The target is cell division ATP-binding protein FtsE from Mycobacterium tuberculosis.

Target sequence: MMITLDHVTKQYKSSARPALDDINVKIDKGEFVFLIGPSGSGKSTFMRLLLAAETPTSGDVRVSKFHVNKLRGRHVPKLRQVIGCVFQDFRLLQQKTVYDNVAFALEVIGKRTDAINRVVPEVLETVGLSGKANRLPDELSGGEQQRVAIARAFVNRPLVLLADEPTGNLDPETSRDIMDLLERINRTGTTVLMATHDHHIVDSMRQRVVELSLGRLVRDEQRGVYGMDR

Starting nanobody, numbered sequentially along its chain: EVQLVESGGGLVQPGGSLRLSCAASGFTFSTVYTGWFRQAPGQEREFVAAIRLGDGDTDYSDSAEGRFTISRDNAKNTVYLQMNSLKPEDTGVYFCARDLLAGFGGFYEVWGQGTQVTVSS

Predicted structure:
Amino acid sequence: MMITLDHVTKQYKSSARPALDDINVKIDKGEFVFLIGPSGSGKSTFMRLLLAAETPTSGDVRVSKFHVNKLRGRHVPKLRQVIGCVFQDFRLLQQKTVYDNVAFALEVIGKRTDAINRVVPEVLETVGLSGKANRLPDELSGGEQQRVAIARAFVNRPLVLLADEPTGNLDPETSRDIMDLLERINRTGTTVLMATHDHHIVDSMRQRVVELSLGRLVRDEQRGVYGMDR
Amino acid sequence: EVQLVESGGGLVQPGGSLRLSCAASGFTFSTVYTGWFRQAPGQEREFVAAIRLGDGDTDYSDSAEGRFTISRDNAKNTVYLQMNSLKPEDTGVYFCARDLLAGFGGFYEVWGQGTQVTVSS
Repeated sequence: MMITLDHVTKQYKSSARPALDDINVKIDKGEFVFLIGPSGSGKSTFMRLLLAAETPTSGDVRVSKFHVNKLRGRHVPKLRQVIGCVFQDFRLLQQKTVYDNVAFALEVIGKRTDAINRVVPEVLETVGLSGKANRLPDELSGGEQQRVAIARAFVNRPLVLLADEPTGNLDPETSRDIMDLLERINRTGTTVLMATHDHHIVDSMRQRVVELSLGRLVRDEQRGVYGMDR
Repeated sequence: EVQLVESGGGLVQPGGSLRLSCAASGFTFSTVYTGWFRQAPGQEREFVAAIRLGDGDTDYSDSAEGRFTISRDNAKNTVYLQMNSLKPEDTGVYFCARDLLAGFGGFYEVWGQGTQVTVSS
């Protein structure tokens, strides 16, 4: 089992309703899972719990060997080392080149310079950016920026890749290219959890679908589609 | 553009106190943790304390627990380290760092320049 939520409830003090209400989900190693639902359904809260960015009000969250909601702050970095993150707004360091954005993920965990110089070019090639290592993020298209973010998330070979609306700022053709890349990463054994509201992507890929509505899990379906019909 | 600036270091006698500040600016996306680290000459950088900005949950190294208190003022985008009962072994450069929740790997992606703390008789 790679990800487990066991009777997880999250209630923010500012809200009358739980953002997540008694969620039970198990995701195995190597799965590709779509997390779907309307805005405000709890998708962002779900992902933030996996990163120890929030603590559940009750229940237990586990990622790999980590009991996430029991981690002390000094140990959260160990959890973060096995999780890669990709976001809708890319979140690149604007003053760093493509190479440096990706290299930074290795530098912060103390990798040696010679290892970094070997690994970063390999990952840039994997995501189709070999010729753009010296560019700054504002010199790139949205699709290229997302490829940098994916490279940065993948360079340390995480156990889990969390993608929060990774195609939300991209046109349909570019979105399909990004999904092809994420699918290739999943085939290498990385567990992928992608939050999205893109009906076309979900319907075309027919992966496992976990649906949230008003903080509750309302569907968990292998080879699912976005809608509830037939 | 993102920047952390430490202040409040200085020379203090053993048993004295100092309050360090870490002011953040230029952050355009979420951060979750701020940590304090220290480095003595010839030594590796070591963890001192961390605070989760959203709920104030804290963690301390064994050497800091009971003597140091990390706190936050989210309105000022500032984190503090109150250091009491200082000892000569607390001497070093104190750095603050923040996660960007933008990637993975190392937890702390942005670092300040550091502030010197010297504890000597």

All structures and binding outcomes here are computed, and none is measured.

## Design 1

Would L101F with Y108V, both in the binder's CDR3, disrupt binding?

Prediction: Yes, severely. In the starting design, L101 rests against target L51 and its backbone hydrogen-bonds to target R91, while Y108 only grazes target V108. The variant has no reliable pose to show which mutation is responsible. The starting design remains the parent.

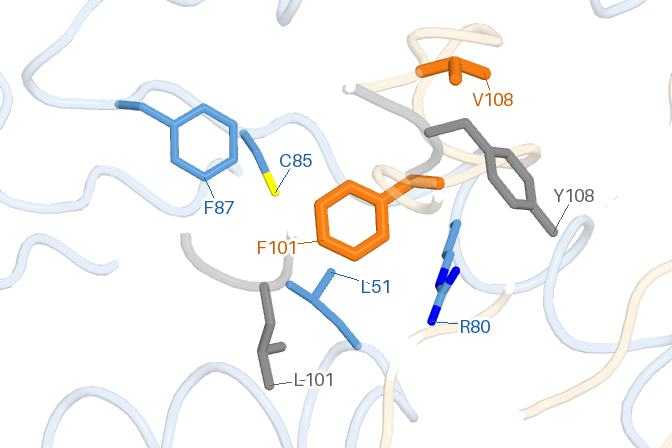
L101F and Y108V with target L51, R80, C85 and F87, the parent overlaid on the new pose (old side chains gray, new orange, target blue). Throughout, dashed lines are the polar contacts of just the one model drawn; the text counts only contacts that most of the models share.

## Design 2

Consider F104G with G105P in CDR3. Does the pair raise, lower or preserve binding?

Prediction: It lowers binding. The proline settles against target Q81, A105 and N156, but G104 gives up the ring's packing with target R152, and binder Y33, D59 and L101 each lose a contact. Proline may restrict the loop, though neither mutation is isolated. Both are dropped.

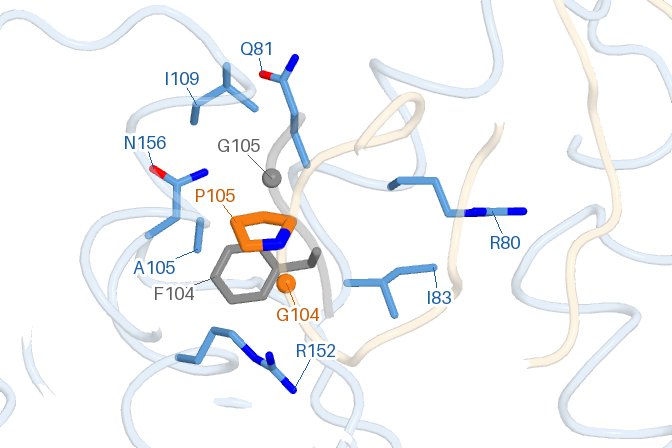
G105P and F104G with target Q81, A105, R152 and N156.

## Design 3

Is L53V in CDR2, with A102G and G106L in CDR3, a gain, a loss or neutral for binding?

Prediction: Neutral. Binder position 53 makes no lasting contact either way, and G102 loses alanine's backbone hydrogen bond to target R152. L106 reaches target Q81, V108 and I109, but the pose shifts and binder D99 loses its salt bridge to target R80. Gains and losses may cancel, and the parent stays.

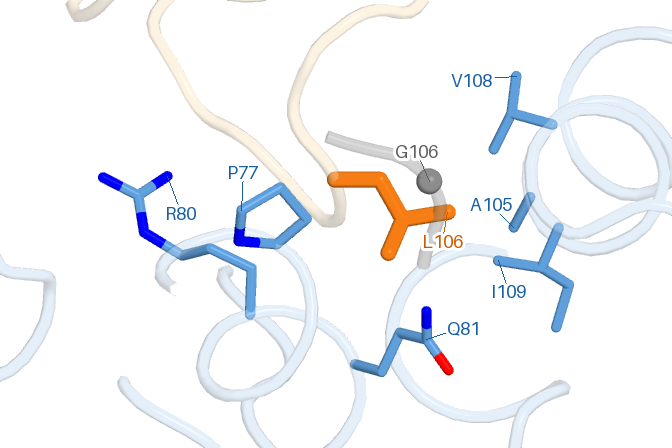
G106L with target Q81, V108 and I109.

## Design 4

Assume A102W, F104I and G106W are introduced into CDR3. Does binding drop?

Prediction: Yes, sharply. The parent's A102 and F104 lie against target R91 and R152 respectively, while G106 skims target V108 and I109. Two tryptophans may be too bulky here, but the modelled pose is too uncertain to tell. None is kept.

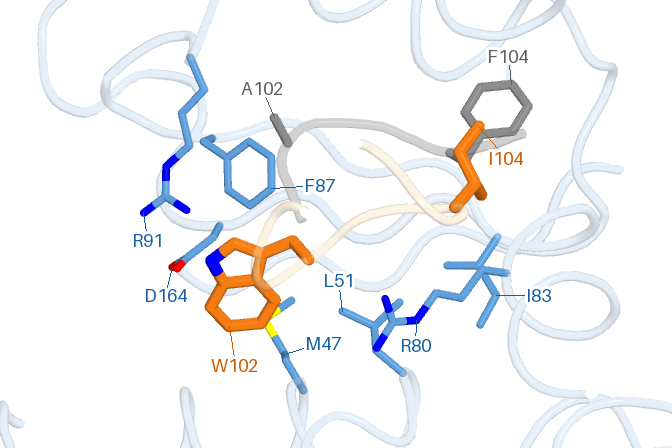
F104I and A102W with target L51, R80, F87 and R91.

## Design 5

Is D59W in CDR2, with A102W in CDR3, favorable or unfavorable for binding?

Prediction: Strongly unfavorable. Binder D59 forms salt bridges with target R72 and R74, which tryptophan cannot replace. No dependable pose emerges, and A102W may share the blame. The parent is unchanged.

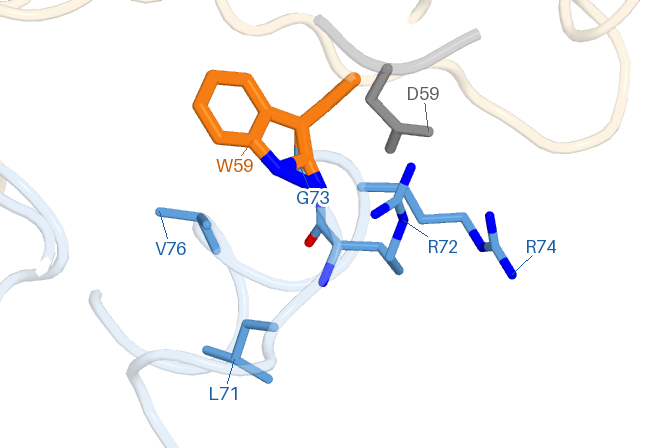
D59W with target R72, G73 and R74.

## Design 6

In which direction does D59Q alone push binding?

Prediction: Steeply downward. Glutamine can still form hydrogen bonds, but it is longer and uncharged, and the binder finds no convincing placement. This suggests that target R72 and R74 need a compact acidic partner. Binder D59 stays.

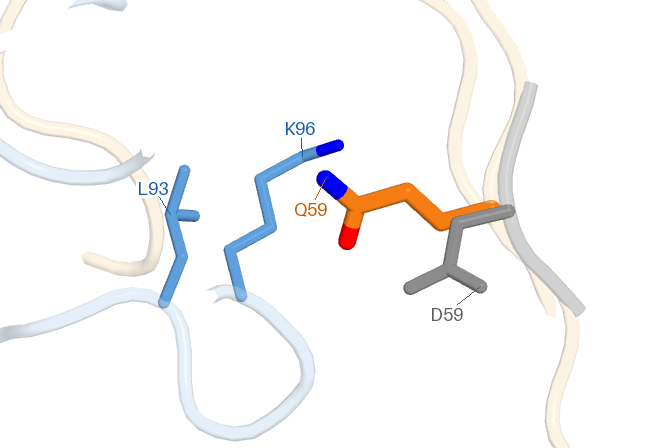
D59Q with target L93 and K96, the parent overlaid on the new pose.

## Design 7

Would A102F in CDR3 disrupt binding?

Prediction: No, binding looks undisturbed. Alanine's packing with target R91 and backbone bond to target R152 give way to ring contacts with target F87 and R152. Binder L101 also loses its backbone bond to target R91, so the exchange appears even. The parent keeps alanine.

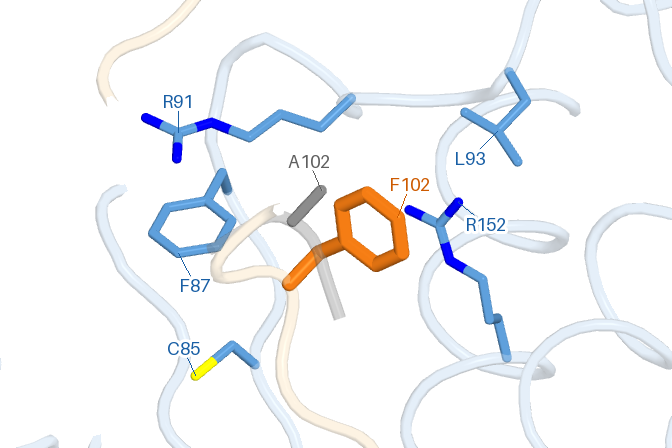
A102F with target F87, R91 and R152.

## Design 8

Consider F107G in CDR3. Does it raise, lower or preserve binding?

Prediction: It raises binding greatly. Binder F107 lies across target V76, P77 and R80, whereas glycine only brushes the last two. Binder Y33 now meets target G73, and binder Y108 hydrogen-bonds to that residue's backbone. Removing the ring may let the loops sit better, though the contacts do not fully explain so large a gain. This design becomes the parent.

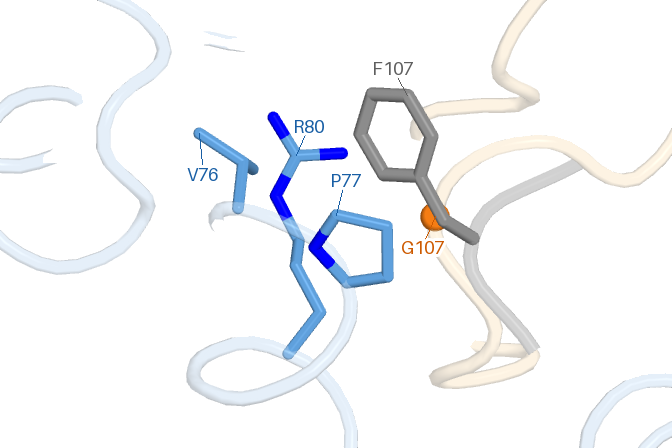
F107G with target V76, P77 and R80.

## Design 9

With G107 in place, is A102F a gain, a loss or neutral?

Prediction: A large loss. The ring contacts target F87, R91, L93 and R152, but alanine's backbone bond to target R152 goes. Binder Y33 and Y108 lose their new contacts with target G73, and binder F29 leaves target R91. The effect of A102F seems to depend on the surrounding loop, and the parent stands.

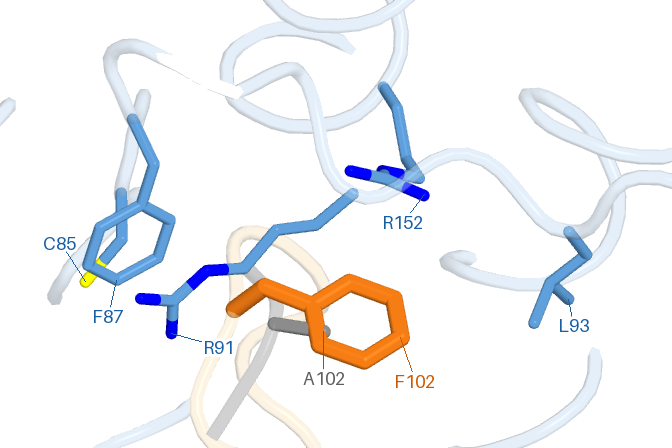
A102F with target F87, R91, L93 and R152.

## Design 10

Assume S30E in CDR1 is introduced with D99L and A102F in CDR3. Does binding drop?

Prediction: No, it rises. E30 turns a glancing contact with target R48 into a salt bridge. L99 exchanges the salt bridge to target R80 for packing against target P77 and R80, and that arginine bonds to the backbone of binder L100 and L101. F102 now sits among hydrophobic target L51, C85 and F87. Since A102F alone harms this parent, one or both companions probably accommodate or offset it. All three carry forward.

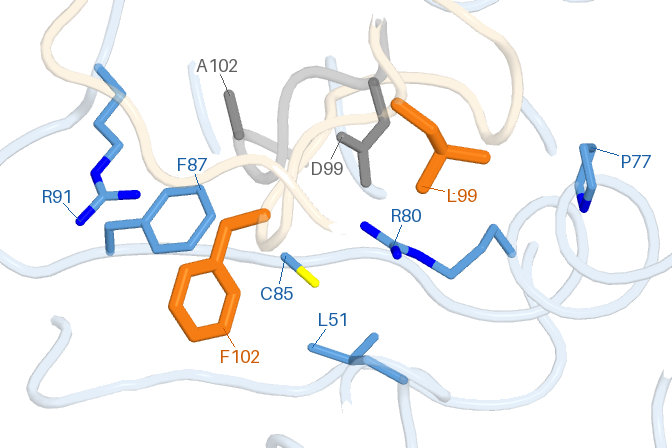
A102F and D99L with target L51, P77, R80, C85 and F87.

## Design 11

Is V32Y in CDR1, with L100Q in CDR3, favorable or unfavorable?

Prediction: Neither; it looks neutral. Y32 keeps valine's contact with target A53 and adds hydrogen bonds to target R80 and the backbone of target L51. However, Q100 loses leucine's backbone bond to target R80, and binder L99 moves off target P77 and R80, perhaps cancelling the benefit. Neither mutation is kept.

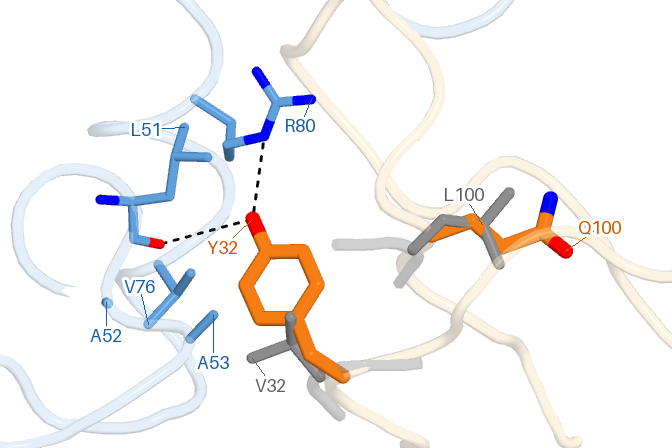
V32Y and L100Q with target L51, A52, A53 and R80.

## Design 12

In which direction do L99D and F102L in CDR3 push binding?

Prediction: Downward. D99 restores the salt bridge to target R80, but binder L100 loses its backbone bond to that arginine. L102 contacts target R91, L93 and R152 instead of the patch formed by target L51, C85 and F87. The recovered charge pair apparently cannot cover the losses, so the parent stays.

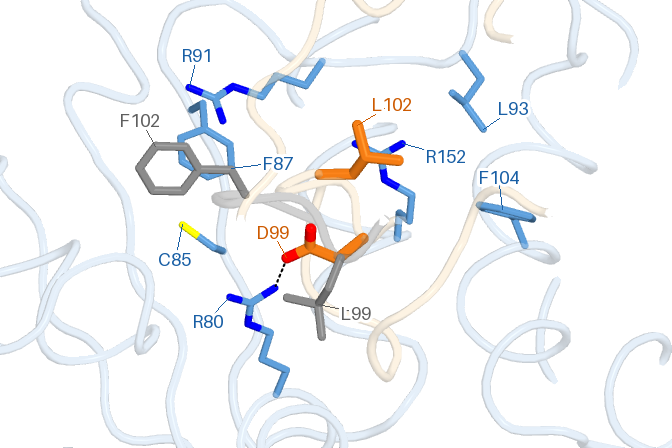
F102L and L99D with target R80, F87, R91, L93 and R152.

## Design 13

Would F29Y in CDR1, with F104G in CDR3, disrupt binding?

Prediction: No, it enhances binding. Y29 lies against target R91 just as phenylalanine does. G104 gives up packing with target R91, F104 and R152, while binder F102 takes over both arginines and binder L101 regains target L51. Glycine may make room for the ring at 102, which design 2 lacks, but neither mutation is tested alone. Both join the parent.

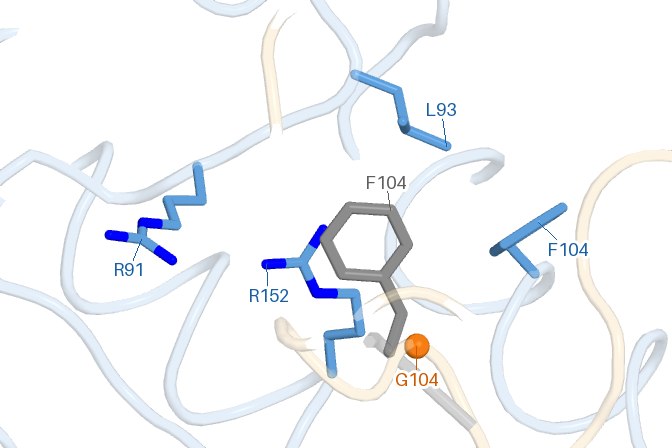
Binder F104G with target R91, L93, F104 and R152.

## Design 14

Consider Y29D in CDR1 with L99N and E109I in CDR3. Do they raise, lower or preserve binding?

Prediction: They lower it greatly. Each finds a partner: D29 forms a salt bridge with target R91, N99 hydrogen-bonds to target R80, and I109 contacts target V108 as well as target F104. Yet packing at binder positions 29 and 99 is lost, and binder E30 approaches the like charge of target E54. Either change could contribute, and all three mutations are dropped.

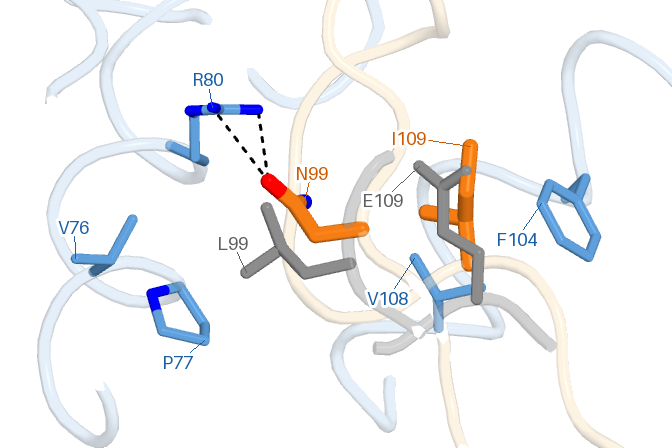
E109I and L99N with target P77, R80, F104 and V108.

## Design 15

Is the combination of Y33I in CDR1, D59W in CDR2 and G103Q in CDR3 a gain, a loss or neutral?

Prediction: A large loss. It removes the ring lying on target G73 and V76 and the charge paired with target R72 and R74, while binder G103 has no stable contact to lose. No trustworthy pose results. Design 6 makes the loss of D59 a likely contributor, and the parent is retained.

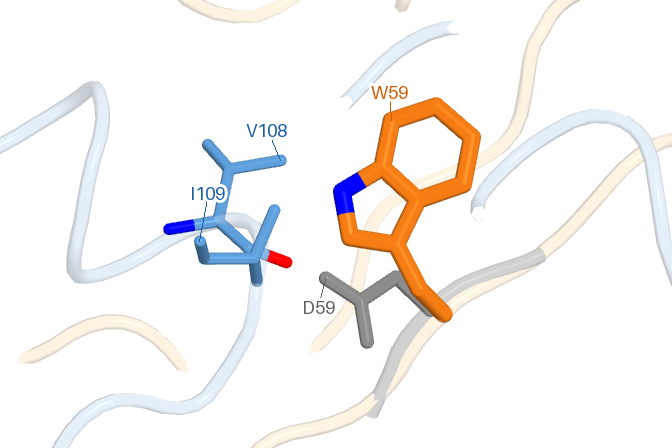
D59W with target V108 and I109, the parent overlaid on the new pose.

## What does FtsE want from a binder?

Design 13 is the best overall and is predicted to bind far better than the start. It carries F29Y, S30E, D99L, A102F, F104G and F107G.

Final sequence: EVQLVESGGGLVQPGGSLRLSCAASGFTYETVYTGWFRQAPGQEREFVAAIRLGDGDTDYSDSAEGRFTISRDNAKNTVYLQMNSLKPEDTGVYFCARLLLFGGGGGYEVWGQGTQVTVSS

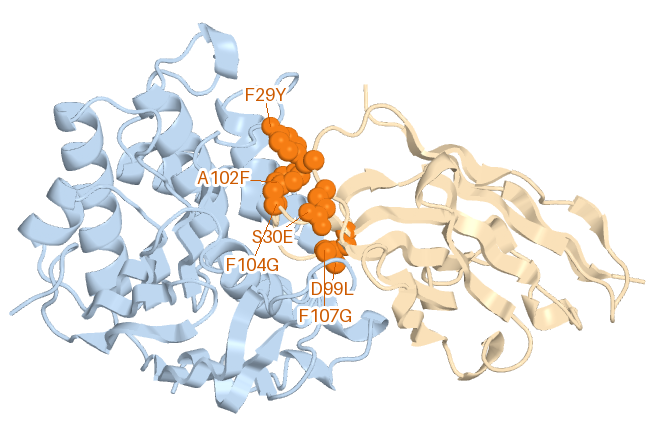
The final complex, with the target pale blue, the binder pale orange and the mutated side chains as orange spheres.

The predictions favor aspartate at binder position 59, facing target R72 and R74 with support from framework F47 and Y60. In CDR1, the best design places an aromatic ring at 29 against target R91, an acid at 30 beside target R48, and tyrosine at 33 over target G73 and V76.

In CDR3, they favor hydrophobic side chains with glycines nearby. Binder L99 covers target P77 and R80, binder L101 meets target L51, and binder F102 lies against target R91, L93 and R152, with glycine at 104 and 107. Only F107G shows a predicted benefit alone; the other retained mutations are supported as combinations.

The predictions argue against replacing D59, loading CDR3 with tryptophans, or trading the packing at 29 and 99 for short polar side chains, although the last two rest on combined mutations. Phenylalanine at 102 is best judged together with its neighbors.